The binder covered a stretch of the target's helical surface that is greasy in the middle and acidic at its edges. The target is an HTH tetR-type domain-containing protein from Actinomycetes; proteins of this family are typically DNA-binding transcriptional regulators. The binder is a nanobody. Everything reported here, structures and binding outcomes alike, was computed by prediction and not measured at the bench. Residues are numbered sequentially along each chain.

Target sequence: MEARTESVRRPGRPGAGTPAVPGEESILQRGLEAFAELGYDRASARELARRLGVSHNFINDRYGSKAAFWRAVMDHALGPRPEDLPERDPAVDDADLLRQTIAGFYRAAADTPLIGRILVDESSRDTERLDYLYERHIVPTLQLMAPSIERLIACGRMAPVPMDVLFFAVVPPVAGMIDGPLARRLGRPEPASPRQLADTAEALATLVVNGLLATGGQKGR

Starting nanobody: QVQLAESGGGLVQPGGSLRLSCSASGGFFRFLLMGWYRQAPGKQRELVASIGNFLSPDTNYADSVKGRFTISRDNVEKRVYLEMNNLKPEDTAVYYCNADSVRKDYWGQGTQVTVSS

In the starting model, the target's V139, P140, L142, A146, P147, I149, V161, M163 and L166 supplied the nonpolar ground, with Q143 among them and the acids D131 and E150 nearby. The binder's CDR1 laid F28 against V139, P140 and Q143, and F31 against V139, L142, Q143 and M163. Its R30 packed on A146 and P147 and formed a salt bridge with E150. In CDR2, F54 sat over A146, I149 and E150, while L55 packed on V161, M163 and L166 and shared a backbone-to-backbone H-bond with V161. Framework N75 H-bonded to E150, and R103 in CDR3 formed a salt bridge with D131. This design was the first incumbent.

## Step 1: N53->M/F54->P/L55->Q

This triple swap in CDR2 gave a much poorer predicted binder, and the incumbent stayed. Before it, F54 covered the target's A146, I149 and E150, L55 held V161, M163 and L166, and N53 only grazed M163. Afterwards the model could not place any of the three new side chains with confidence. A likely reason is that proline and glutamine gave up nonpolar bulk where the target is greasy, though the three swaps cannot be separated.

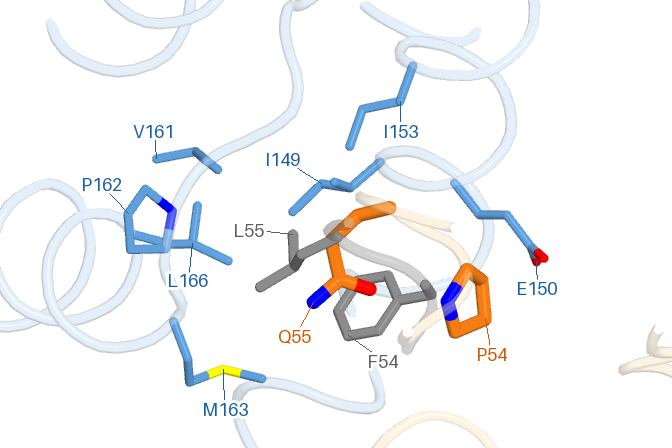
Close-up of F54->P and L55->Q laid onto the earlier pose, old side chains gray, new ones orange, and target residues including I149, E150, V161, M163 and L166 blue. Here and below, any dashes link polar atoms that lie close in one sampled model; the description keeps to bonds found in a majority of the models.

## Step 2: F28->I/R30->F/N53->G

With two swaps in CDR1 and one in CDR2, the design ranked far worse than the incumbent, which was kept. F28 had packed on the target's V139, P140 and Q143, and R30 had paired its positive charge with E150. None of the replacements found a dependable position. Phenylalanine at 30 cannot form a salt bridge, which may have contributed, but the share of each swap is unknown.

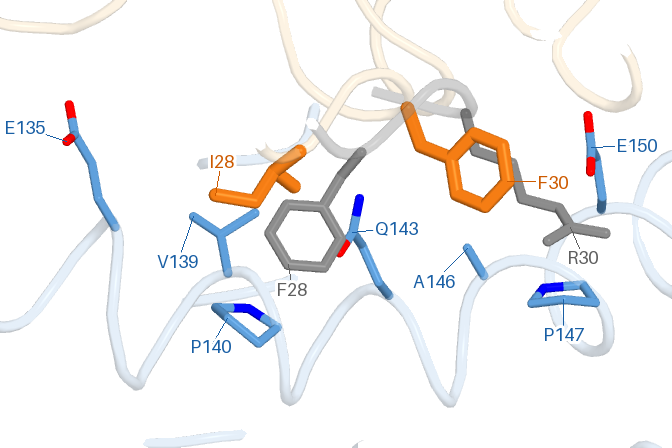
Close-up of F28->I and R30->F, with the target's V139, P140, Q143, A146, P147 and E150 among the residues drawn.

## Step 3: R30->Y

Made alone in CDR1, this swap was predicted to impair binding, so R30 remained. The arginine had packed on the target's A146 and P147 and bridged to E150. The tyrosine still lay against A146, P147 and E150, and added L85, but the salt bridge was gone. Framework N75 also lost its packing on E150. Losing a charge pair with an acid is the plainest inferred reason.

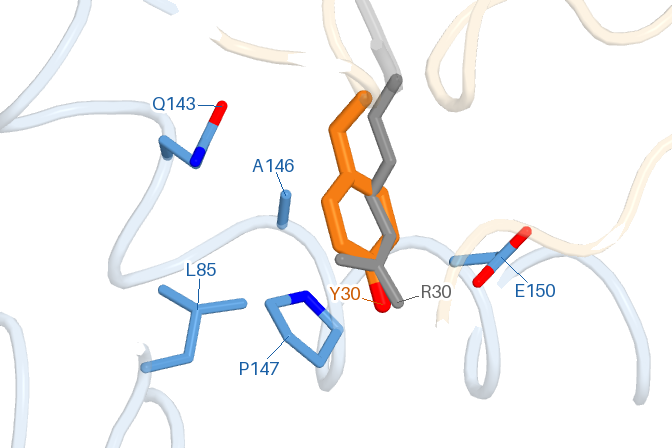
Close-up of R30->Y beside the target's L85, Q143, A146, P147 and E150.

## Step 4: F28->Q/F31->M/L55->V

This combination, two swaps in CDR1 and one in CDR2, was less likely to bind, by the model, and the incumbent held. F28 and F31 had both packed on the target's V139 and Q143, F31 reaching L142 and M163 as well, while L55 covered V161, M163 and L166. The new side chains had no reliable placement. Two aromatic rings and some aliphatic bulk were lost together, a plausible but unseparated cause.

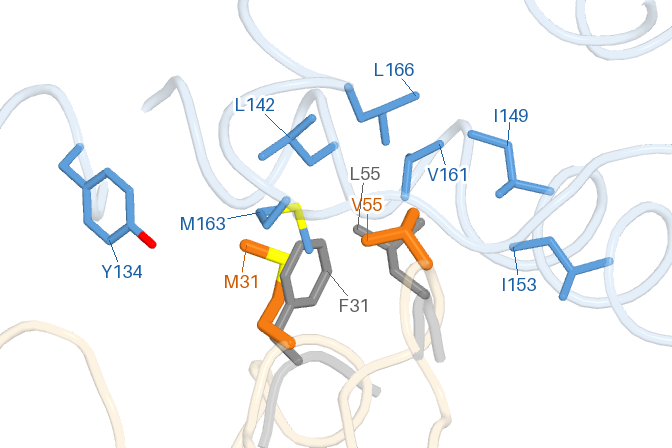
Close-up of F31->M and L55->V, with the target's L142, V161, M163 and L166 among the residues drawn.

## Step 5: S56->N/S101->R/V102->L

One swap in CDR2 and two in CDR3 made a better predicted binder, and this design became the incumbent. S101 and V102 had held no steady contact with the target. R101 now packed on Y134 and E135 and formed a salt bridge with E135, and L102 packed on D131, Y134 and E135. N56, like the serine before it, made only slight contact. Elsewhere, the backbone of G27 H-bonded to E83, F28 also reached E83, and K78 bridged to D84, while L55 gave up V161. An arginine facing an acid is a sensible source of the gain, but the three swaps arrived together.

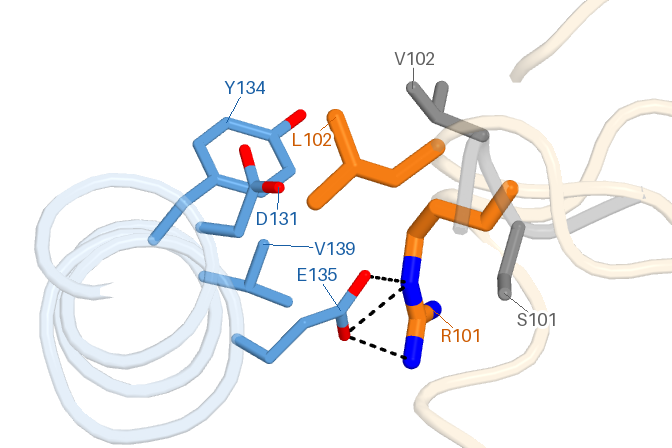
Close-up of S101->R and V102->L, the old binder laid onto the new pose, beside the target's D131, Y134, E135 and V139.

## Step 6: F54->I

This single CDR2 swap ranked far worse, and F54 was retained. In the incumbent, F54 packed on the target's A146, E150 and M163. The model gave I54 no trustworthy position. Both side chains are nonpolar, so the inference is that greasiness alone was not enough here and that the size or flatness of the aromatic ring mattered.

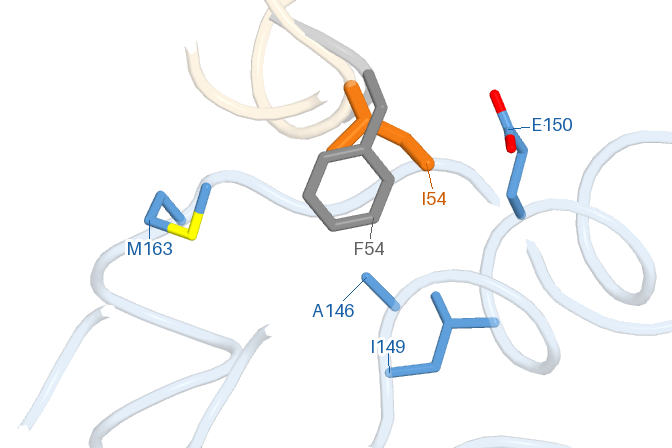
Close-up of F54->I laid onto the earlier pose, with the target's A146, I149, E150 and M163.

## Step 7: G26->P/G27->Y/L55->I

Two swaps at the start of CDR1 and one in CDR2 gave a poorer predicted binder, leaving the incumbent in place. The binder also settled in a different pose. Y27 was well occupied there: it packed on the target's I149, I153, P160, M163 and L166, its backbone H-bonded to E150, and its side chain H-bonded to the backbone of V161. The earlier backbone H-bond from G27 to E83 was lost, P26 merely grazed E150, and I55 moved from M163 and L166 to Y134. The new contacts do not explain the lower ranking; they show only that a busy residue did not ensure a better prediction.

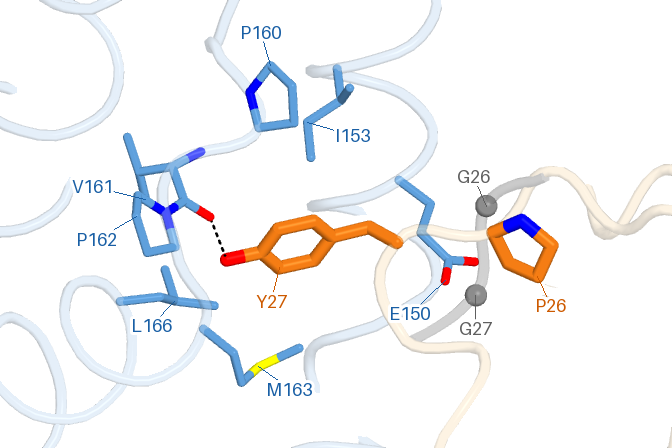
Close-up of G26->P and G27->Y, the old binder laid onto the new pose, with the target's E150, V161, M163 and L166 among the residues drawn.

## Step 8: R30->Q/N56->D/L102->F

With one swap in each CDR, this variant was predicted to impair binding severely, and the incumbent stood. R30 had packed on the target's P147 and bridged to E150, L102 had lain against D131, Y134 and E135, and N56 had touched V161, P162 and M163 lightly. All three replacements were left without a firm placement. Glutamine carries no charge to pair with E150, which may be part of the cause, but nothing here isolates it.

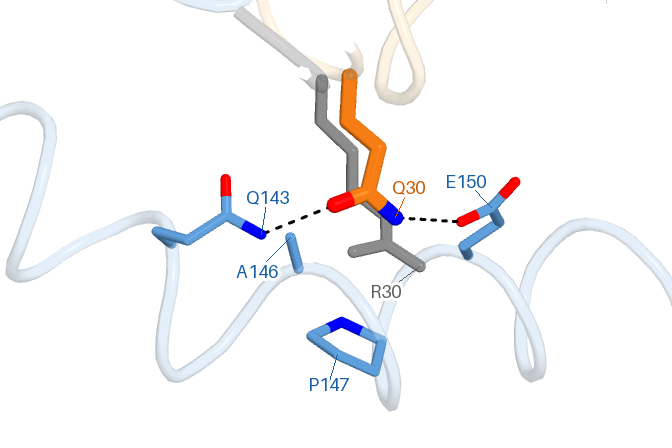
Close-up of R30->Q near the target's Q143, A146, P147 and E150.

## Step 9: F31->I/L55->I/R101->M

These swaps, again spread over the three CDRs, made the design much less likely to bind, by the model. The incumbent was kept. F31 had filled a patch formed by the target's V139, L142, Q143, A146 and M163, L55 had held M163 and L166, and R101 had bridged to E135. No replacement was placed with any certainty. Methionine cannot replace arginine's charge, and isoleucine has no ring; either loss could have hurt.

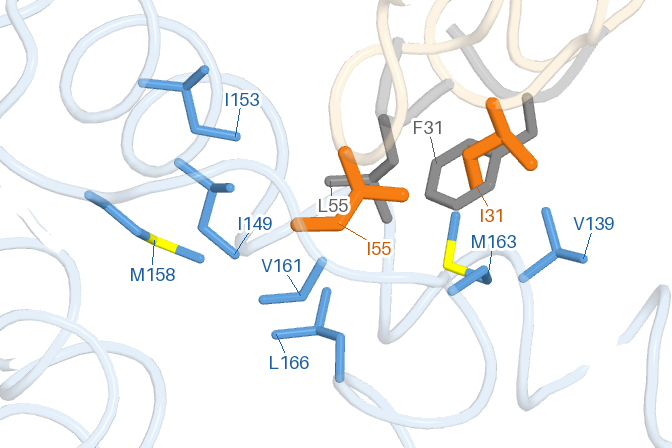
Close-up of F31->I and L55->I, with the target's V139, I149, V161, M163 and L166 among the residues drawn.

## Step 10: F28->R/F31->N/L55->Y

Two CDR1 swaps and one in CDR2 ranked far below the incumbent, which went forward unchanged. F28 had packed on the target's P82, E83, V139, P140 and Q143, F31 on V139, L142, Q143, A146 and M163, and L55 on M163 and L166. The model was unsure of all three new residues. Polar side chains at 28 and 31 probably suited the nonpolar ground poorly, though Y55 may also have done harm.

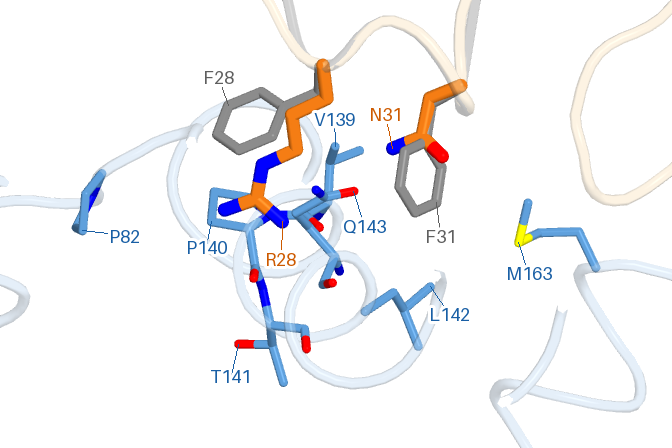
Close-up of F28->R and F31->N laid onto the earlier pose, with the target's P82, V139, P140, L142, Q143 and M163 among the residues drawn.

## Step 11: D100->R

This lone CDR3 swap ranked better, and R100 entered the incumbent. Neither the aspartate nor the arginine made a steady contact with the target; the only listed gain was N53 packing on M163. The contacts therefore do not account for the result. One tentative inference is charge: the target's D131 and E135 lie in the region CDR3 faces, and a positive residue should be more welcome there than a negative one, even without touching.

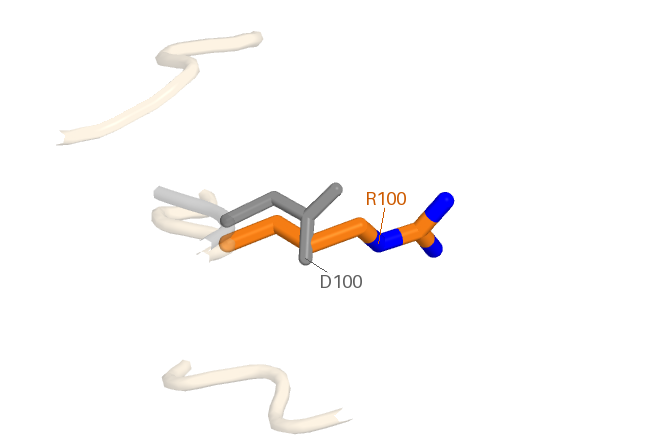
Close-up of D100->R, with no target residue close enough to be drawn.

## Step 12: R30->Y

Tried alone on the newer background, this CDR1 swap again made a poorer predicted binder, and R30 stayed. Y30 packed on the target's Q143, A146, P147 and E150 and H-bonded to E150, where the arginine had packed on P147 and bridged to E150. F54 gained I149, but F31 lost A146 and N53 lost M163. As before, the missing salt bridge is a reasonable explanation, with those small losses perhaps adding to it.

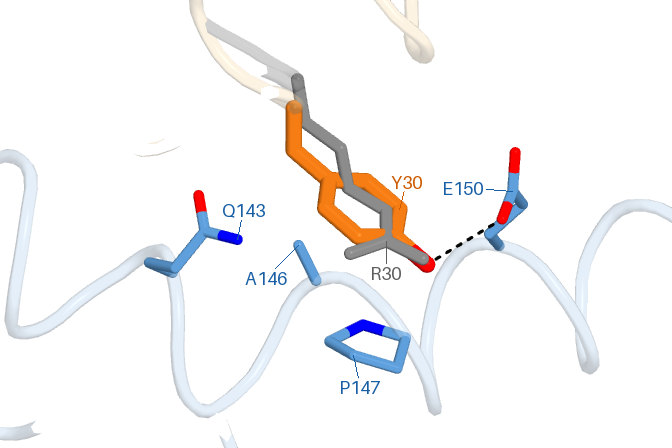
Close-up of R30->Y beside the target's Q143, A146, P147 and E150.

## Step 13: F28->Y/R30->Y/N53->P

Two CDR1 swaps and one in CDR2 were together predicted to improve binding, and the triple variant became the incumbent. Y28 kept its packing on the target's E83, V139, P140 and Q143 and H-bonded to E83, replacing backbone H-bonds that F28 and G27 had made there. Y30 took up the same contacts as in the previous step. P53 had no steady contact, but F54 now reached I149 and M163, and the side chain of N56 H-bonded to the backbone of M163. Since R30->Y alone had ranked worse, the gain must have depended on F28->Y, N53->P or both; which one is unresolved.

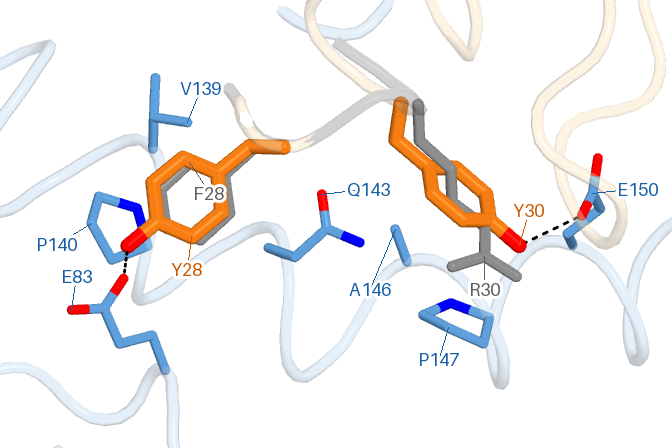
Close-up of F28->Y and R30->Y, with the target's E83, V139, P140, Q143, A146, P147 and E150.

## Step 14: F54->K

This single swap in CDR2 was a far poorer predicted binder, so the phenylalanine remained. F54 had packed on the target's A146, I149, E150 and M163. K54 could not be positioned with confidence, even with the acid E150 close by. The inference is that a possible charge pairing did not make up for the lost aromatic surface.

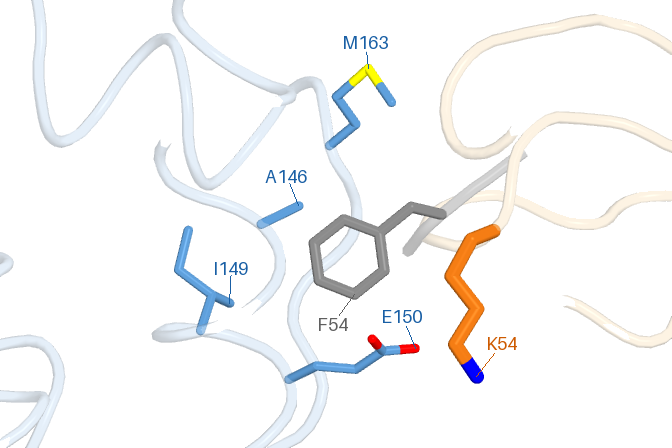
Close-up of F54->K beside the target's A146, I149, E150 and M163.

## Step 15: F29->Y/F31->I/F54->S

Two swaps in CDR1 and one in CDR2 left the variant ranking far worse, with the incumbent untouched. F31 had packed on the target's V139, L142, Q143 and M163, and F54 on A146, I149, E150 and M163, while F29 had only brushed Q143. None of the new residues was confidently placed. Two rings were lost from the nonpolar ground at once, a likely cause that cannot be divided between them.

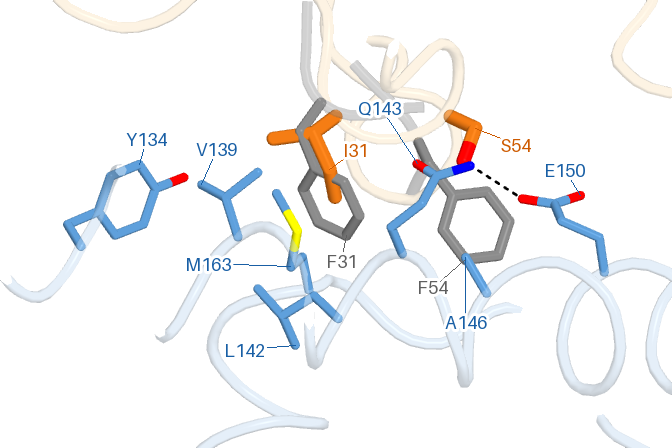
Close-up of F31->I and F54->S, with the target's V139, L142, Q143, A146, E150 and M163 among the residues drawn.

## Step 16: F54->N

On its own, this CDR2 swap was predicted to impair binding greatly, and F54 was kept. N54 formed an H-bond to the target's E150 but had none of the phenylalanine's packing on A146, I149 and M163. Nearby, L55 lost P162 and L166, and R101 lost V139. One polar bond, it seems, was a poor exchange for a broad nonpolar contact.

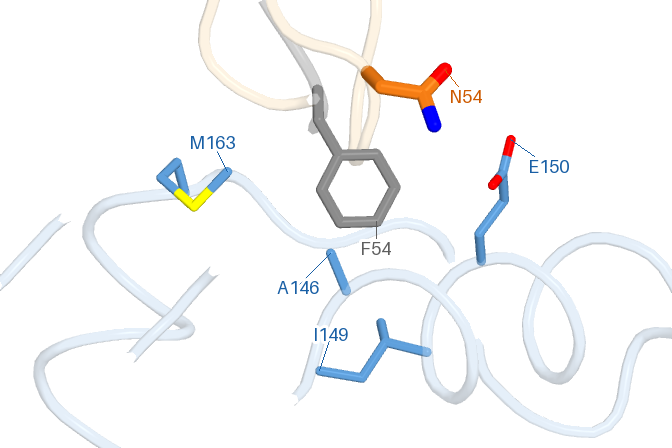
Close-up of F54->N beside the target's A146, I149, E150 and M163.

## Step 17: Y30->I

This swap in CDR1, also made alone, ranked far worse than the incumbent, and Y30 was retained. The tyrosine had packed on the target's Q143, A146, P147 and E150 and H-bonded to E150. I30 kept only Q143, and R101 again lost V139. Isoleucine has neither a ring nor a hydroxyl, which fits the loss of both the packing and the H-bond.

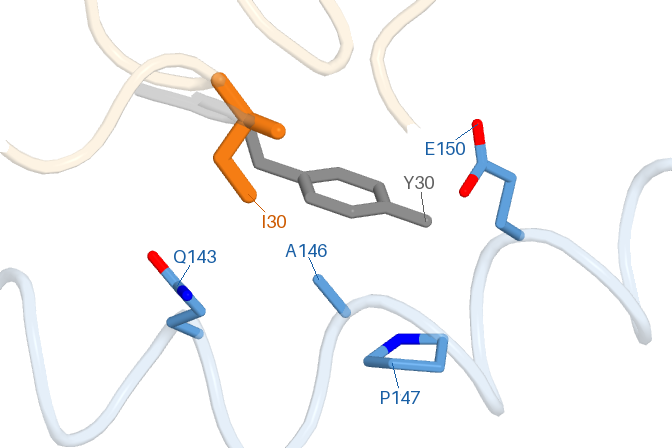
Close-up of Y30->I beside the target's Q143, A146, P147 and E150.

## Step 18: F31->Y

The CDR1 swap, tested singly, was less likely to bind, by the model, and the incumbent kept F31. Y31 retained the target's V139, L142, Q143 and M163, added A146, and H-bonded through its side chain to the backbone of L142. The one listed loss was F54's contact with M163. The contacts do not clearly explain the decline; a hydroxyl in mostly nonpolar surroundings may carry a cost they do not show.

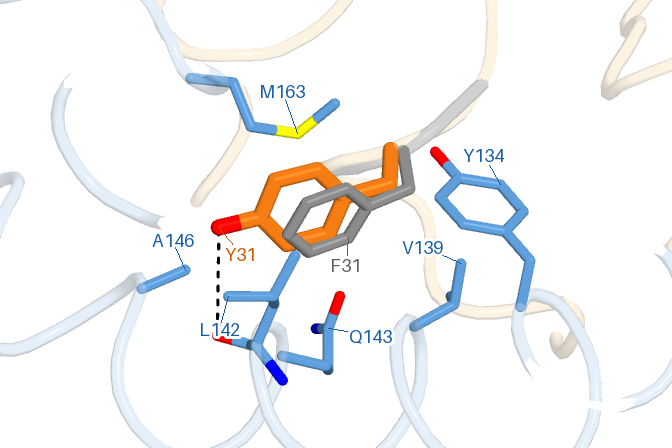
Close-up of F31->Y, with the target's V139, L142, Q143, A146 and M163 among the residues drawn.

## What this surface asks of a binder

The overall best was the design from step 13, which ranked far better than the starting nanobody. It carried S56->N/S101->R/V102->L, D100->R and F28->Y/R30->Y/N53->P.

Final nanobody: QVQLAESGGGLVQPGGSLRLSCSASGGYFYFLLMGWYRQAPGKQRELVASIGPFLNPDTNYADSVKGRFTISRDNVEKRVYLEMNNLKPEDTAVYYCNARRLRKDYWGQGTQVTVSS

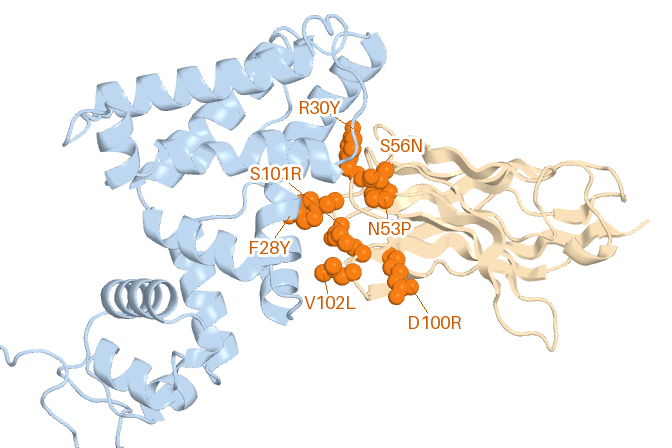
The whole final complex, target pale blue and binder pale orange, with the side chains that differ from the start shown as orange spheres.

The predictions most firmly favor phenylalanine at 54, over the target's A146, I149, E150 and M163. Isoleucine, lysine and asparagine each failed there alone, so aliphatic, charged and small polar replacements are best avoided. Phenylalanine is also favored at 31, against V139, L142, Q143 and M163: tyrosine alone ranked worse, while methionine, isoleucine and asparagine lost only in company. Leucine at 55 was never improved upon, but every swap there came with others.

Position 30 depends on its surroundings. Arginine, paired with E150, beat tyrosine in both single tests, yet tyrosine belonged to the winning trio and isoleucine then failed badly. At 28 an aromatic residue seems best, with tyrosine able to H-bond to E83, though no swap there was tested alone.

In CDR3 the predictions favor positive charge toward the target's acids. R101 bridged to E135, and R103, never varied, bridged to D131. R100 helped on its own without touching the target. L102 and N56 came in with R101, so their separate worth is unknown. The broad lesson is to keep aromatic bulk on the greasy center, place positive charge by the acidic edge, and be wary of trading packing for a single polar bond.